A binder for this site has to cover an oily patch while getting along with the charges around it. The target is a bAvd-like domain-containing protein from Gammaproteobacteria, whose helices display leucines among glutamates, an aspartate and arginines. Burying leucines is generally favorable, but burying a charge without a partner is costly, and here the two lie side by side.

Target sequence: MNQEDLQIRLKVEEMIHYGYAALRQFPKSEKHVLSAEIRQCMYRILRLVIVCNRRYYKKTTMQDLDSELDLLRSLVRLSKELGFLPFKQYEVWSRHNDQIGRYLGKWMQWMKQEAARRQAVSKGQGR

Starting binder, 64 residues: MRDAREVLRELQRLAARAYRKIGDNELLREVVRAFSRGVRSGAARYVNSRRFRRLMRALERLLQ

Predicted complex (target, then binder):
């Protein structure tokens, strides 16, 4: 029924796999600061996807997920600007994040349509 | 007045310039931590906070 949530989880896991590889290349001095914040952000995204799958009322969790993804995009961009992340890796990581964003947008749109459908069915008692 | 995302992007640009100029890991740590906290707690509220304004001024002074 909710195929978009399965797809987004898979894409987040793929992104995390890539992100860990990229983070190994960061300067040792940054493993406690920027690298740590990016790891925390990626795990929060995965947690929010999992929580969103388990909740009946998803809107707040989806908004948090959208915000956390935006934070990840910003931290990845900062990593490139600081010279910690080669431009090619920045492009690949950004493509992962953009794909996740597109799936999240579809999921949010589907939930909005589903809520409207359920309300219309509820009002249309005549079946 | 300004979109919170635009203001946060400006912070990122200033922080990167400051780091390239000085290489100060303590400044970078403060920027990353404050930025992350701000986005998670509400970007609009954070960019209007006294803490954020103080951070922006500090970065601007370092870059003069």
């Amino acid at each position: 029924m909710n195929q978009e949530d399965l797809q987004i989880r898979l894409k987040v896991e793929e992104m995390i796999h890539y992100g860990y590889a990229a983070l190994r290349q960061f300067p040792k001095s940054e493993k406690h600061v920027l690298s740590a914040e990016i790891r925390q952000c990626m795990y929060r995204i995965l947690r929010l996807v999992i929580v969103c799958n388990r909740r009946y009322y998803k809107k707040t969790t989806m908004q948090d997920l959208d915000s956390e993804l935006d934070l990840l995009r910003s931290l990845v961009r900062l990593s490139k600007e600081l010279g910690f992340l080669p431009f090619k890796q920045y492009e690949v990581w950004s493509r992962h994040n953009d794909q996740i964003g597109r799936y999240l947008g579809k999921w949010m749109q589907w939930m909005k349509q589903e809520a409207a459908r359920r309300q219309a069915v509820s009002k249309g008692q005549g079946r | 007045m300004r979109d919170a995302r635009e203001v946060l992007r400006e912070l990122q640009r200033l922080a990167a310039r400051a780091y390239r100029k000085i290489g100060d890991n303590e400044l970078l740590r403060e920027v990353v931590r404050a930025f992350s906290r701000g986005v998670r707690s509400g970007a609009a509220r954070y960019v209007n906070s006294r803490r954020f304004r103080r951070l922006m001024r500090a970065l601007e002074r370092l870059l003069q």

The binder's first helix lies against target D70, S74, E81 and L82, while its second covers target V33, L71 and L75. All structures and outcomes here are computed predictions, not measurements. Each variant changes the parent sequence, meaning the best binder so far.

## Variant 1: Y19K, L28D, R29Y and R40T

Q: Do Y19K, L28D, R29Y and R40T improve complementarity with the target?

A: No, predicted binding worsens. In the parent, Y19 and L28 rest on target L82, R29 touches target V33, and R40 forms salt bridges with target E37 and E68. The variant cannot be placed reliably. New charges beside a leucine and the loss of the arginine are both plausible causes.

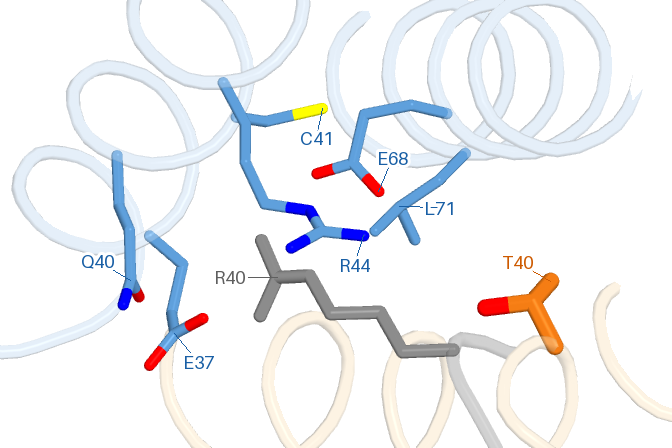
R40T overlaid on the parent's pose near target E37, E68 and L71, with the old side chain gray, the new one orange and target residues blue. Each close-up shows one of several predicted models, with close polar atoms joined by dashes; the text follows the consensus of the predictions, so the two can differ.

## Variant 2: Q12K

Q: Is Q12K a neutral change as far as binding goes?

A: No, it is predicted to be detrimental. Binder Q12, in the first helix, lies against target S74 and hydrogen-bonds to its backbone. With lysine, no dependable pose emerges, perhaps because it brings a positive charge near target R77.

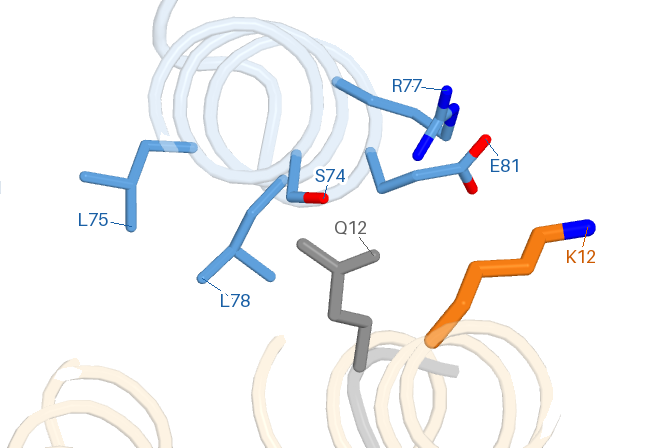
Q12K overlaid on the parent's pose, beside target S74, R77 and L78.

## Variant 3: R9L and R40E

Q: Are R9L and R40E together deleterious to binding?

A: Yes, the prediction is worse, and the binding geometry is uncertain. R9L removes a positive charge near target R77, but R40E puts an acid where arginine pairs with target E37 and E68. Repulsion there may outweigh any relief.

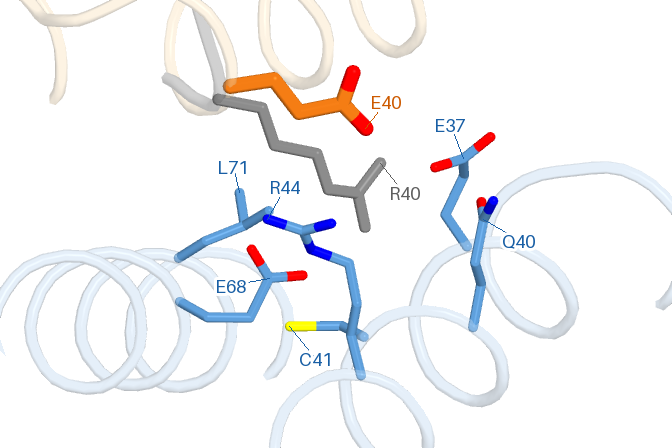
R40E overlaid on the parent's pose, among target E37, R44 and E68.

## Variant 4: S36A

Q: Does S36A leave binding increased, decreased or unchanged?

A: Decreased, by prediction. Binder S36, in the second helix, hydrogen-bonds to target E37. Alanine lacks the hydroxyl for that bond, which may be why this variant finds no settled position.

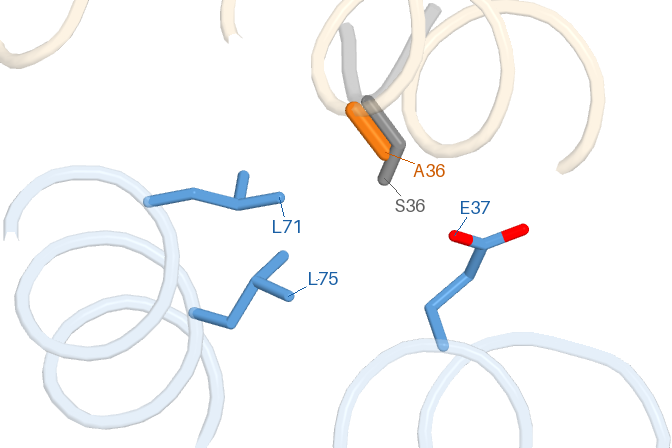
S36A beside target E37, L71 and L75.

## Variant 5: Q12I

Q: Is Q12I an improvement over the parent sequence?

A: Yes, a large predicted improvement. Isoleucine gives up the hydrogen bond to target S74, but fits against S74, R77 and L78 together. Elsewhere, binder V39 gains contact with target D70, while contacts with target F84 and L34 drop away.

Since lysine fares poorly here, the likely explanation is that this spot suits a nonpolar side chain, which can cover the leucine and the hydrocarbon stretch of the arginine. Q12I joins the parent sequence.

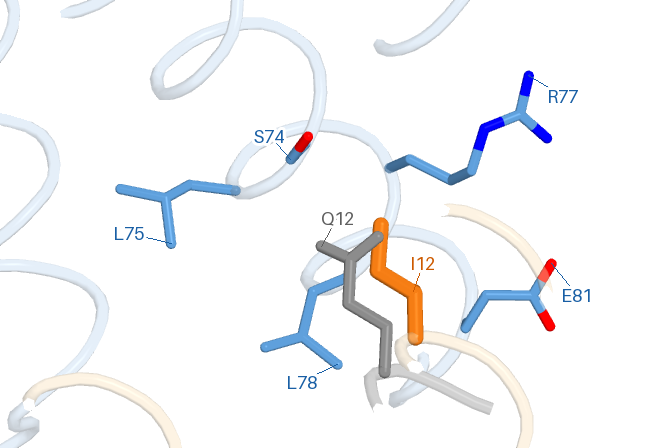
Q12I with target S74, R77 and L78.

## Variant 6: I12E and R20Y

Q: With I12E and R20Y, should we expect to keep, gain or lose binding?

A: A large loss is expected, with no trustworthy pose. I12E puts a charge against target L78, and R20Y removes the arginine that hydrogen-bonds to the backbone of target E81. The result fits a nonpolar preference at binder position 12, though either change could be responsible.

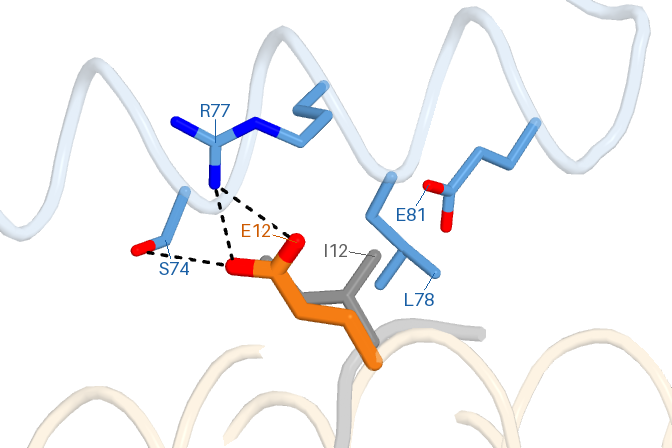
I12E near target S74, R77, L78 and E81.

## Variant 7: V32E, V39L, R40K and A43H

Q: Do V32E, V39L, R40K and A43H make a better match to the target?

A: No, predicted binding worsens sharply. Binder V32 sits against target E37, so a glutamate there could be repelled. The other changes alter the binder's surface near target E68, D70 and L71, where lysine keeps arginine's charge but has less reach. Without a reliable structure, the cause remains open.

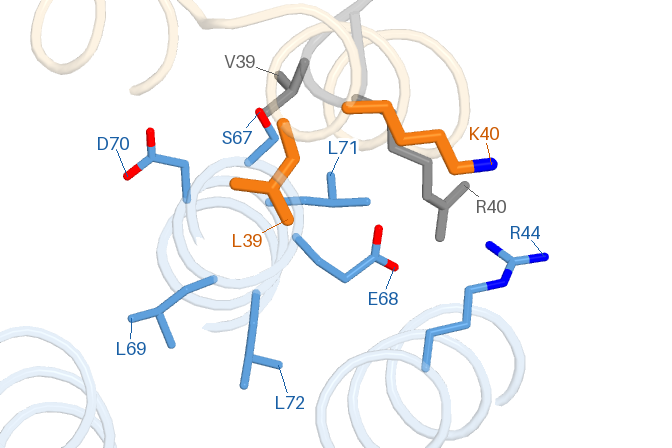
R40K and V39L overlaid on the parent's pose, near target E68, D70 and L71.

## Variant 8: R5N and R40V

Q: Is the combination of R5N and R40V neutral for binding?

A: No, it is predicted to be highly detrimental. Both binder arginines form salt bridges in the parent, R5 with target D70 and R40 with target E37 and E68. Neither replacement is charged, which may explain why the variant has no well-defined placement.

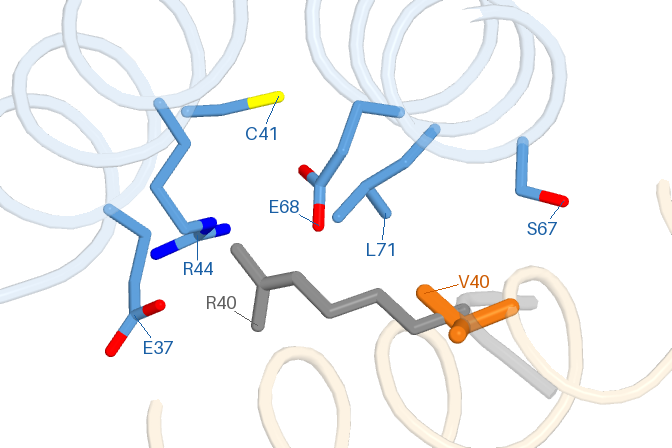
R40V among target E37, R44, E68 and L71.

## Variant 9: R40N

Q: Is R40N deleterious to binding?

A: Yes, severely so in the prediction. Besides its salt bridges, binder R40 lies along target R44, E68 and L71. The short asparagine only grazes target S67, and a regained contact between binder Y19 and target F84 does not compensate. This single change suggests that arginine's length and charge are worth having even near the target's positive R44.

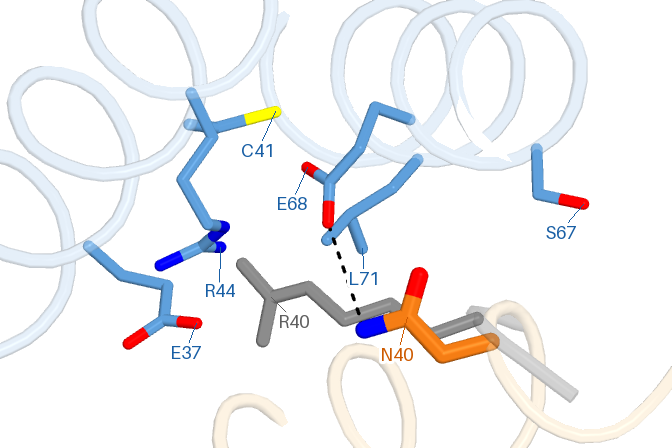
R40N with target E37, S67, E68 and L71.

## Variant 10: S36A and V39M

Q: Is binding increased, decreased or unchanged by S36A with V39M?

A: Predicted binding is increased. Binder A36 loses the hydrogen bond to target E37 but stays against L71. Binder M39 touches target D70 and L71, as valine does. Elsewhere, binder V32 regains target L34, and binder R5 loses both its salt bridge and its proximity to target R73.

Because S36A alone hurts the starting design, flexible methionine may supply the gain, but the parent differs and V39M is never tried alone. Both changes carry forward.

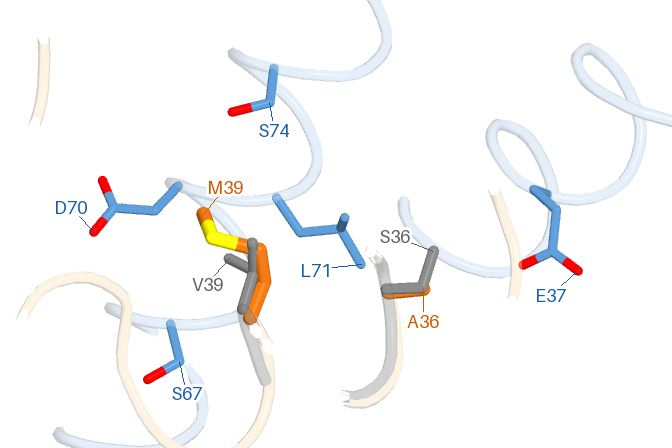
V39M and S36A beside target E37, D70 and L71.

## Variant 11: R9D and A43I

Q: Does the variant with R9D and A43I improve on the parent sequence?

A: No, it is predicted to be a big step backward. Binder D9 gains a salt bridge with target R77, and I43, like alanine, only skims target D70. However, binder F35, A36 and R40 all lose contact with target L71. That lost packing probably costs more than the new charge pair returns.

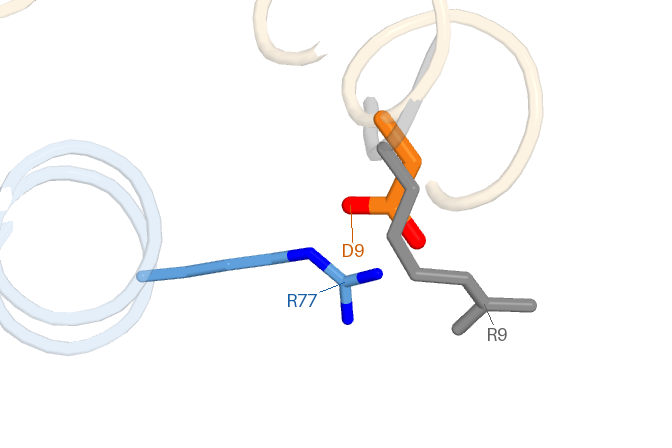
R9D beside target R77.

## Variant 12: V32Y

Q: Is the V32Y variant likely to keep, gain or lose binding?

A: It is expected to lose a great deal. Binder V32 tucks against target L34 and E37, and the tyrosine version cannot be positioned with confidence. The ring is probably too large for the space.

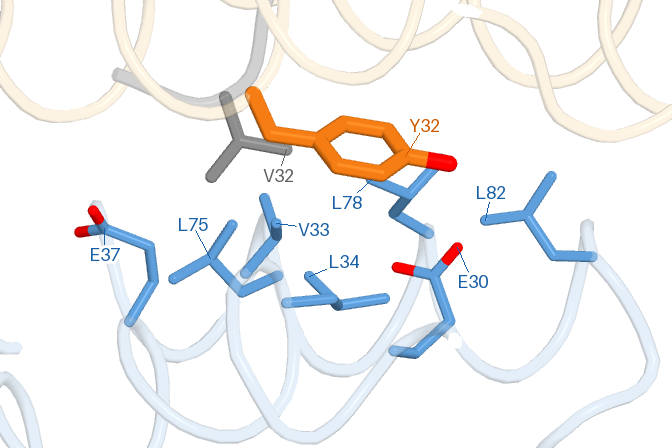
V32Y near target V33, L34 and E37.

## Variant 13: R9D

Q: Does R9D alone improve complementarity at the interface?

A: No, computed binding worsens. Aspartate keeps contact with target R77 and turns a like-charge pairing into a salt bridge, so the contacts do not explain the result. An attractive charge pair is no guarantee of a better design.

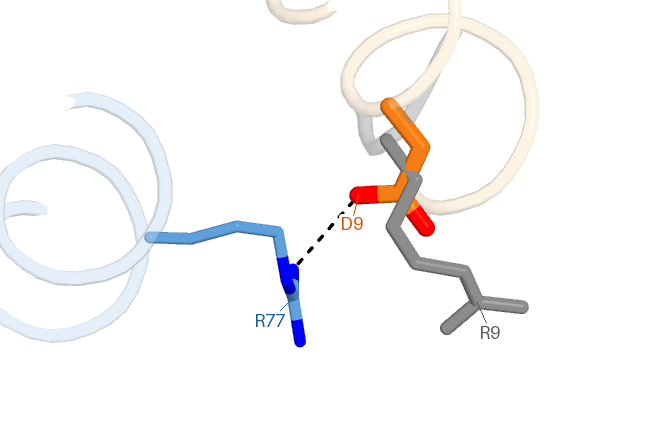
The single change R9D, with target R77.

## Variant 14: L8V, N25R, L28F and M56R

Q: Are L8V, N25R, L28F and M56R neutral as a group?

A: No, they are predicted to be beneficial. Binder F28 keeps leucine's contacts with target V33 and L82 and also reaches L78. Binder R25 retains a hydrogen bond to the backbone of target S29 and adds packing there, while binder V32 loses target L34.

Binder position 8 still only brushes target S74, and position 56 makes no lasting contact. Broader coverage by F28 and R25 is a reasonable explanation, though neither is tested alone. All four changes enter the parent sequence.

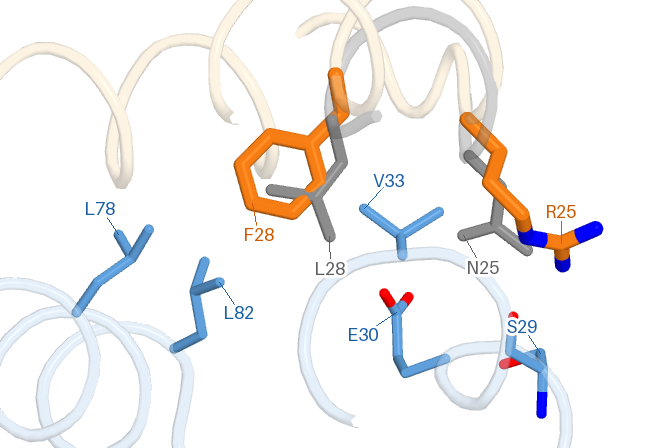
L28F and N25R with target S29, V33, L78 and L82.

## Variant 15: R13Y and R25I

Q: Do R13Y and R25I harm binding?

A: No, the predicted effect is about neutral. Where binder R13 hardly reaches target E81, tyrosine leans on it and hydrogen-bonds to target R77. Binder I25 exchanges the contacts with target S29 for one with V33. Gains and losses may cancel, and the parent sequence stays as it is.

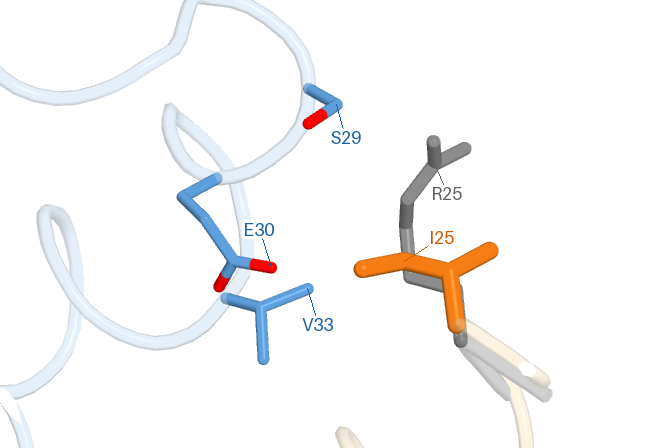
R25I near target S29, E30 and V33.

## Variant 16: A16G and A36S

Q: Do A16G and A36S increase binding, decrease it or leave it unchanged?

A: They decrease predicted binding. Binder S36 restores the hydrogen bond to target E37. Meanwhile, A16's snug contact with target E81 and L82 gives way to glycine's faint touch on L78 and L82. Glycine also tends to destabilize helices, making it a plausible culprit, but the two effects are not separated.

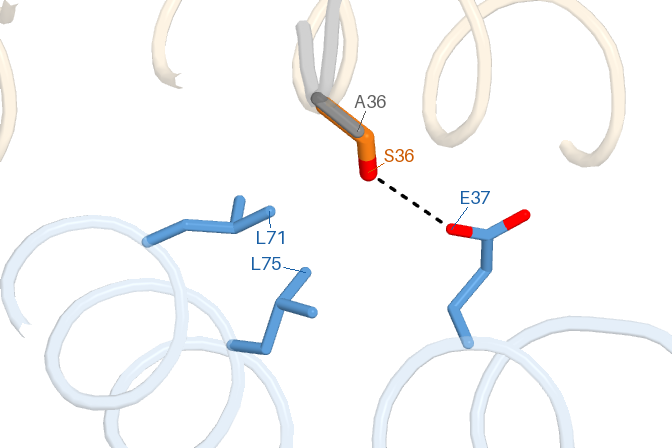
A36S beside target E37, L71 and L75.

## What the target wants

The best design is variant 14, which carries L8V, Q12I, N25R, L28F, S36A, V39M and M56R. Its interface is confidently modelled, and its predicted binding is far better than the starting design's.

Final sequence: MRDAREVVRELIRLAARAYRKIGDRELFREVVRAFARGMRSGAARYVNSRRFRRLRRALERLLQ

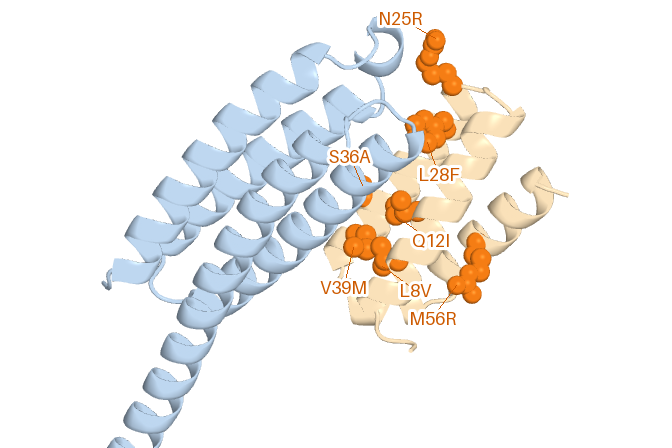
The final complex, with the target pale blue, the binder pale orange and side chains that differ from the start as orange spheres.

The predictions favor nonpolar coverage of the target's leucines. The clearest case is isoleucine at binder position 12, against target L78. Binder A16 and F28 cover target L82, while F35, A36 and M39 gather around target L71, although their individual benefits are less certain. Binder position 32 appears to need something compact, such as valine.

Among polar contacts, the predictions most strongly support arginine at binder position 40, reaching target E68, since every variant that replaces it fares worse. Binder R5 and R33 also pair with target D70 and E37 in the final model, and position 25 seems tolerant of change.

The predictions argue against a charge at binder position 12, a large ring at 32, a short side chain at 40, aspartate at 9 and possibly glycine at 16. On this surface, they favor preserving close packing over trading it for another hydrogen bond or salt bridge.